Shaping a nanobody to fit a Streptomyces STAS domain

A site where a beta strand runs beside a helix poses a mixed chemical problem: backbone groups need aligned hydrogen-bond partners, nonpolar side chains need covering, and charges need compensation if they lose their water. Here that site belongs to a STAS domain-containing protein from Streptomyces, and the binder is a nanobody. All the structures are models, and every binding outcome is a prediction drawn from them.

Target: MWLPSQLFEGVIPFTISTQYLDDTVLLMACGEIDRACEPVCDDVLASLPATLSSVVLDMQKVPFMDVTGLHFLCALHRHTTRHRIQLHTRGWRAQPRYVLDSALHLDLQGADLNIAVRAALDLL

Starting nanobody: QVQLVESGGGLVQAGGSLRLSCAASGRTFIINIMGWFRQAPGKEREFVAAIAPSSGRTYYADSVKGRFTISRDNAKNTVYLQMNSLKPEDTAVYYCAASKLVTTAPYLPEFYDYWGQGTQVTVSS

This is the structural model for those sequences.
Amino acid sequence: MWLPSQLFEGVIPFTISTQYLDDTVLLMACGEIDRACEPVCDDVLASLPATLSSVVLDMQKVPFMDVTGLHFLCALHRHTTRHRIQLHTRGWRAQPRYVLDSALHLDLQGADLNIAVRAALDLL
Amino acid sequence: QVQLVESGGGLVQAGGSLRLSCAASGRTFIINIMGWFRQAPGKEREFVAAIAPSSGRTYYADSVKGRFTISRDNAKNTVYLQMNSLKPEDTAVYYCAASKLVTTAPYLPEFYDYWGQGTQVTVSS
Repeated sequence: MWLPSQLFEGVIPFTISTQYLDDTVLLMACGEIDRACEPVCDDVLASLPATLSSVVLDMQKVPFMDVTGLHFLCALHRHTTRHRIQLHTRGWRAQPRYVLDSALHLDLQGADLNIAVRAALDLL
Repeated sequence: QVQLVESGGGLVQAGGSLRLSCAASGRTFIINIMGWFRQAPGKEREFVAAIAPSSGRTYYADSVKGRFTISRDNAKNTVYLQMNSLKPEDTAVYYCAASKLVTTAPYLPEFYDYWGQGTQVTVSS
């Protein structure tokens, strides 16, 4: 990817890749998560087959997230629960983990978010 | 493991319309975004439009917004580019592309894993 950094004004593309192995999908997120990432997160959710056995969300390449990351986790947890799909998360970096911890203490998003965050922390 | 075949290119007068098709085959379930790029002689390949097959979210280059429409037919694994109000500057080889990624930057060709052979579109004045 060859664009001069001064022309981007600090904007770095965010990606989510999907890799299928049998009835499992690996979602590998890369880059910082903020409000601009909502369309990407929505598109990934819409693409997930209801017939999966499990989803693994890998956050190893996500150094930063805001509340958009919490909303994505909550929506992913809701989708997988609705379809009886196992959700596993891994690779939570320090700043995203701090956001998860903060969300539990502040009770910002209600019961659904709290359940999703607890599930993610137990699976780390 | 995905093959893309474009069709629908040709010669058309300025102000006319043309519809390109891109049929995907193989392991099409792995595709998260399909798009169109174009390349005129002596120029770099440029983004035209993209669509996320499951959500239907669309993206357009500013130069084609309002004139071109990207759409898809899930049953046929086919993506279309309806090109209206064509201008001579639209003359190029049009390439279909597909990505295993979803990204905030679908206009970057580096994020596309599969490419078609291209179809020529020529707009006469």

Numbering is sequential along each chain, with no antibody scheme. Initially, the binder's CDR3 pairs with the target strand at Phe14 and Ile16, CDR2 meets the helix around Asp43, and CDR1 reaches Thr18 and Tyr20. Each candidate makes swaps in the parent, the best design so far.

1. L101T and Y107F, both in CDR3, are predicted to strengthen binding greatly. Leu101 rested against the target's Ser17, while Thr101 covers Thr15 as well, and its branched shape may suit a strand. Tyr107 grazed the target's Phe8, and Phe107 has no stable contact. Neither swap can take sole credit, and both enter the parent.

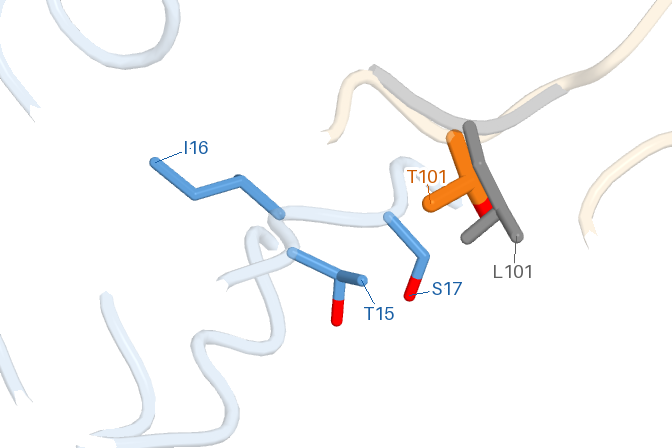
L101T beside the target's Thr15, Ile16 and Ser17, with the old side chain gray, the new one orange and target residues blue. Throughout, dashed lines are the polar contacts of just the one model drawn; some don't hold up in repeat predictions, and the text doesn't count them.

2. With I30Y in CDR1 and S55N in CDR2, predicted binding weakens sharply. Ile30 only brushed the target's Thr18 and Tyr20, and Tyr30 settles against Tyr20. But Asn55 loses the hydrogen bond Ser55 made to the target's Asp43, and the binder's Ser54 leaves Ser47. Those helix contacts may matter more than the added aromatic packing. The parent stays.

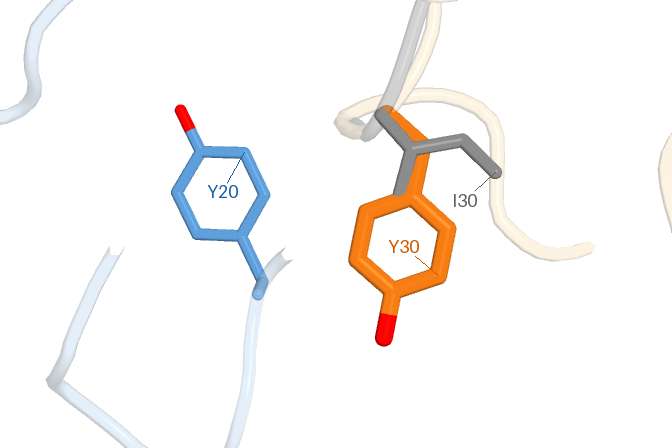
I30Y near the target's Tyr20.

3. F29I in CDR1 plus T101W is predicted to weaken binding severely. In the parent, Phe29 lies against the target's Tyr20, and Thr101 against Thr15 and Ser17. The candidate cannot be placed reliably, so its contacts are unknown. Tryptophan may be too bulky beside the strand, though F29I could contribute. Both are dropped.

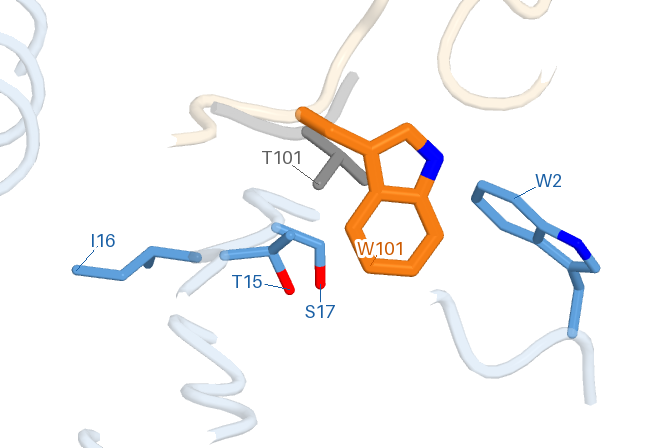
T101W with the target's Trp2, Thr15, Ile16 and Ser17.

4. T104K, alone in CDR3, brings a large predicted weakening. Thr104 pairs backbones with the target's Phe14, makes a further hydrogen bond to that backbone and touches Val40. With lysine, no dependable binding arrangement emerges. A long, charged side chain probably fits poorly in this largely nonpolar spot, and threonine stays.

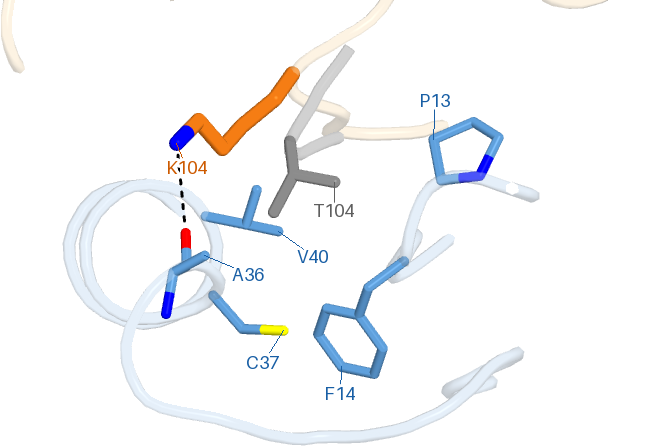
T104K among the target's Pro13, Phe14, Ala36, Cys37 and Val40.

5. The CDR3 pair V102L and A105G is predicted to weaken binding. Leu102 keeps the backbone bond to the target's Ile16 and the contact with Val44, but trades Val40 for Asp43. Gly105, lacking alanine's methyl group, hardly reaches the target's Pro13. Lost nonpolar packing or a floppier loop could be responsible. Neither is kept.

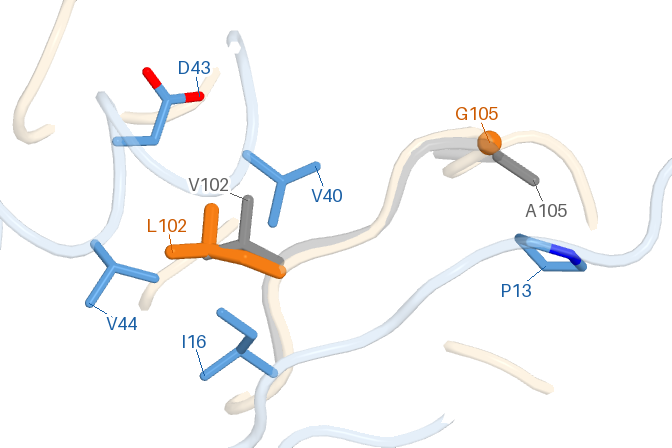
V102L and A105G with the target's Pro13, Ile16, Val40, Asp43 and Val44.

6. T101F by itself is predicted to weaken binding drastically. Where Thr101 sat against the target's Thr15 and Ser17, phenylalanine leaves the model without a trustworthy complex. Together with candidate 3, this suggests that an aromatic ring does not fit here. The parent is unchanged.

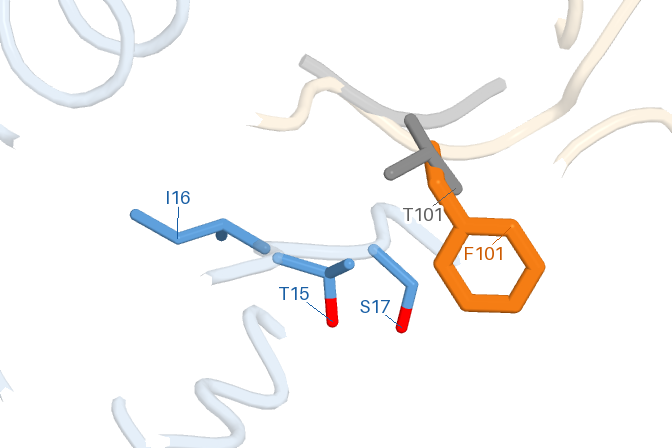
T101F beside the target's Thr15, Ile16 and Ser17.

7. A52V in CDR2 is predicted to strengthen binding. Ala52 scarcely reached the target's Asp43, whereas valine rests against it, probably filling a small gap. The binder's Ser54 also gains a hydrogen bond to the Asp43 backbone, although Thr104 loses touch with the target's Val40. This becomes the parent.

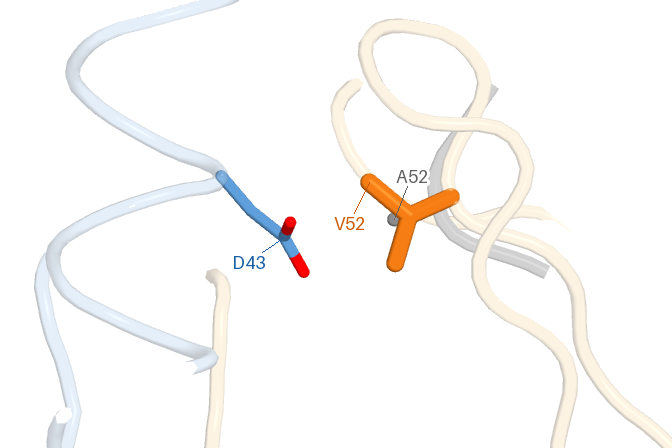
A52V next to the target's Asp43.

8. Predicted binding weakens with Y59N in CDR2 and T104L. Asn59 loses tyrosine's faint contact with the target's Asp43. Leu104 leaves the target's Cys37 for Ala36, Pro39 and Val40, and both hydrogen bonds to Phe14 disappear, as does the one from the binder's Thr103. Extra packing, including the binder's Val102 on Asp43, apparently cannot replace that anchoring. Both swaps are discarded.

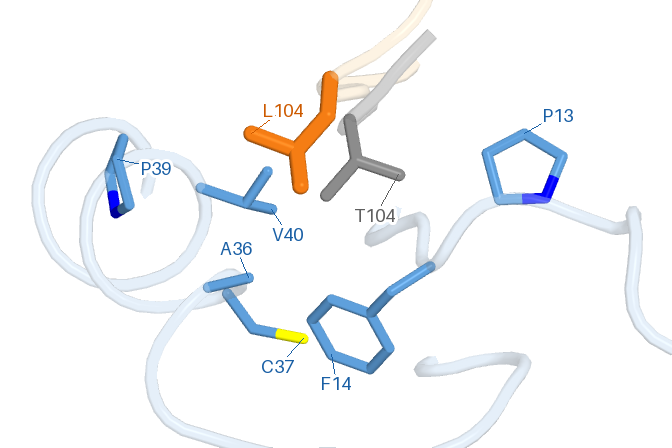
T104L among the target's Pro13, Phe14, Ala36, Cys37, Pro39 and Val40.

9. F29D, together with L108S in CDR3, is predicted to weaken binding considerably. Phe29 lay on the target's Tyr20 and Leu108 on its Gln6, and neither replacement holds a contact. The binder's Thr104 regains Val40, but the short polar side chains probably leave too much surface uncovered. The parent stands.

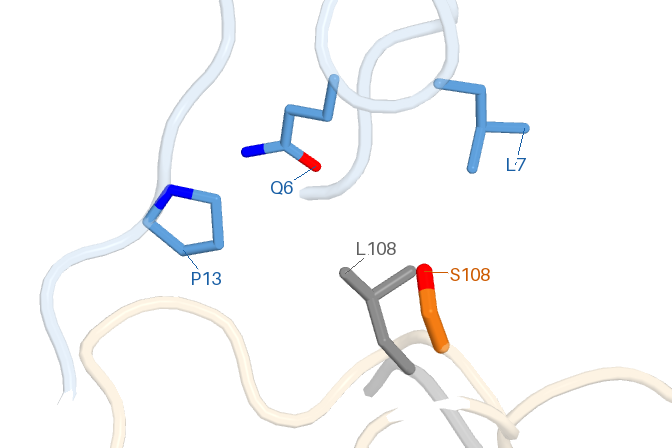
L108S near the target's Gln6, Leu7 and Pro13.

10. For S55T with V102Y, the prediction is stronger binding. Thr55 preserves the hydrogen bond to the target's Asp43 and adds packing there. Tyr102 keeps the target's Ile16 and Val44, gives up Val40, reaches Thr18 and Asp43, and hydrogen-bonds to Ser47. The binder's Lys100 and Thr103 each lose a hydrogen bond to the strand, and Thr101 leaves Ser17. The better grip on the helix plausibly outweighs these losses, though the swaps' shares are unknown. Both join the parent.

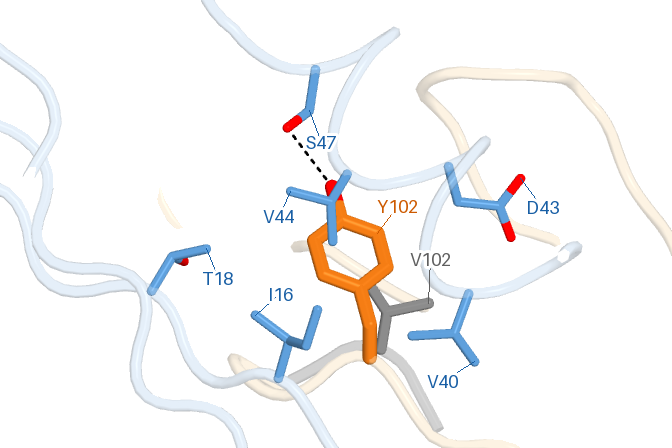
V102Y with the target's Ile16, Thr18, Val40, Asp43, Val44 and Ser47.

11. Combining R57N in CDR2 with L108W is predicted to weaken binding markedly. Arg57 lay against the target's Pro39 and Asp43 and formed a salt bridge with the latter, while Asn57 offers only a hydrogen bond to Asp43. Trp108 covers the target's Gln6, Leu7 and Pro13, where leucine now just skimmed Pro13, and the binder's Thr103 recovers its bond to Phe14. The lost charge pair is the likelier cause. Neither swap is retained.

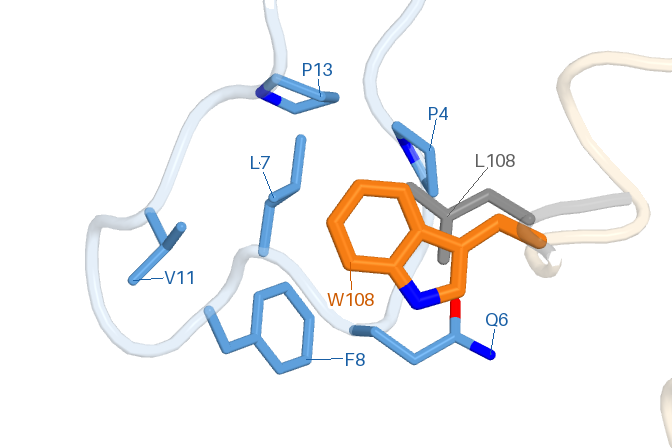
L108W with the target's Pro4, Gln6, Leu7, Phe8, Val11 and Pro13.

12. T101N and A105V together weaken predicted binding. Thr101 rested on the target's Thr15, but asparagine only skims Thr15, Ile16 and Ser17. Val105 meets the target's Pro13 as alanine did, and the binder's Thr103 and Thr104 gain contacts with Phe14. Looser packing at 101 may be the cost, but the contacts do not settle it. The parent remains.

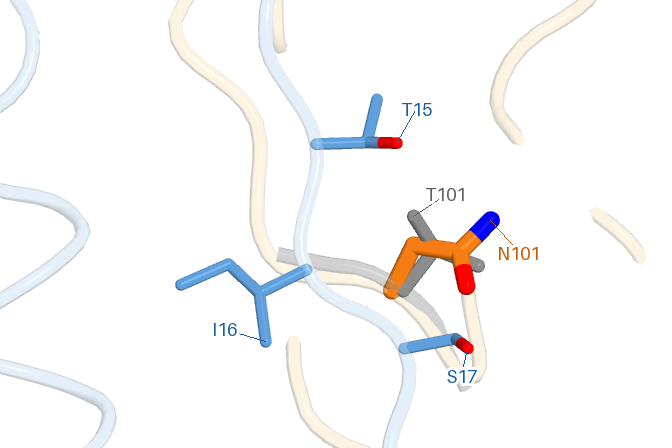
T101N beside the target's Thr15, Ile16 and Ser17.

13. F29K leaves predicted binding essentially unchanged. Lysine lies against the target's Tyr20 as phenylalanine did, perhaps using its long hydrocarbon stem, which the aspartate of candidate 9 lacks. A ring seems optional here, but the parent keeps Phe29.

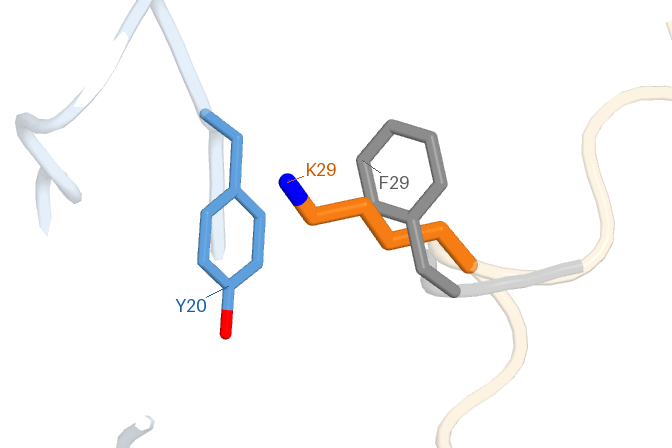
F29K next to the target's Tyr20.

14. K100Q and T101L, neighbors in CDR3, make little difference to predicted binding. Lys100 pairs backbones with the target's Thr18 in this parent model, whereas Gln100 only brushes the strand. Leu101 adds the target's Ser17 to Thr15, and the binder's Thr103 regains its bond to Phe14. These changes may cancel, and they caution against crediting candidate 1 to threonine alone. Neither is adopted.

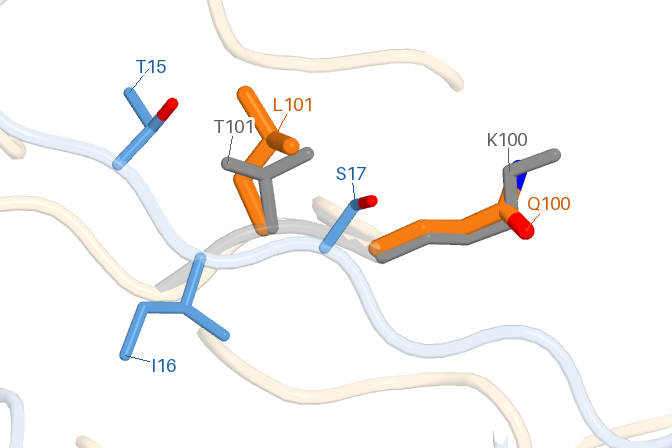
T101L and K100Q by the target's Thr15, Ile16 and Ser17.

15. T104S with F111L in CDR3 is predicted to weaken binding. Ser104 preserves backbone pairing with the target's Phe14 but loses the additional hydrogen bond and the Cys37 contact. Phe111 covered the target's Pro13 and Thr15, while leucine merely grazes Pro13. Either loss could explain the result, and the parent is retained.

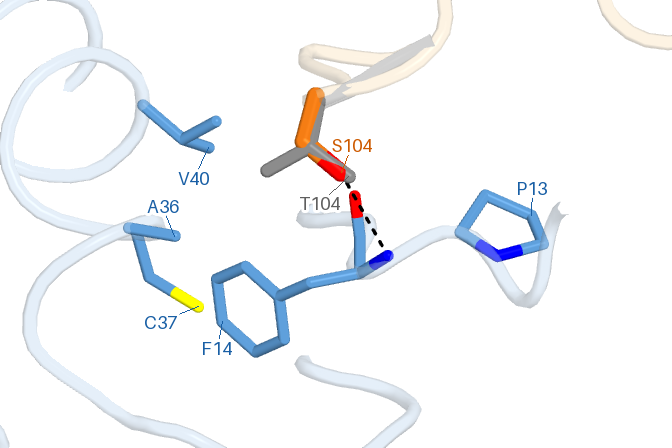
T104S among the target's Pro13, Phe14, Ala36, Cys37 and Val40.

The best design overall is candidate 10, carrying A52V, S55T, L101T, V102Y and Y107F. Its interface is modeled with confidence, with Phe107 now against the target's Phe8, and it is predicted to bind much more strongly than the start.

Final nanobody: QVQLVESGGGLVQAGGSLRLSCAASGRTFIINIMGWFRQAPGKEREFVAAIVPSTGRTYYADSVKGRFTISRDNAKNTVYLQMNSLKPEDTAVYYCAASKTYTTAPFLPEFYDYWGQGTQVTVSS

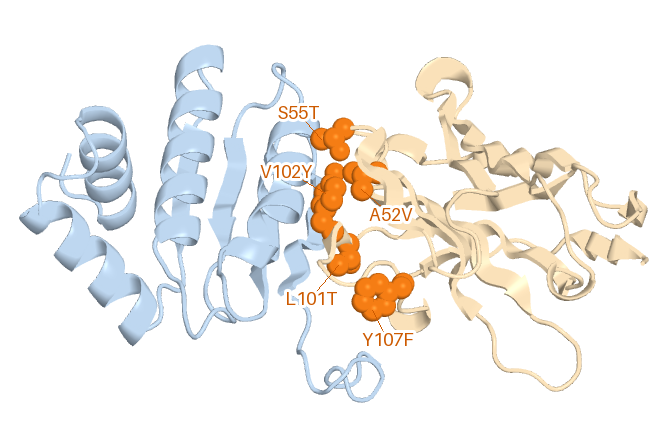
The final complex, with the target pale blue, the binder pale orange and side chains that differ from the start as orange spheres.

For this target, the predictions favor a CDR3 that pairs with the strand backbone, through binder position 104 at Phe14 and 102 at Ile16. Threonine fares best at 104, tyrosine at 102 can bridge strand and helix, and 101 accepts threonine or leucine. Around the target's Asp43, they favor valine at binder position 52, a small hydroxyl side chain at 55 and arginine at 57. Binder Ala105 and Phe111 cover the target's Pro13, and either phenylalanine or lysine at 29 can lie on its Tyr20. The clearest things to avoid are lysine at 104 and an aromatic ring at 101. Paired swaps also argue, less directly, against giving up the Asp43 salt bridge or trading hydrogen bonds for extra bulk.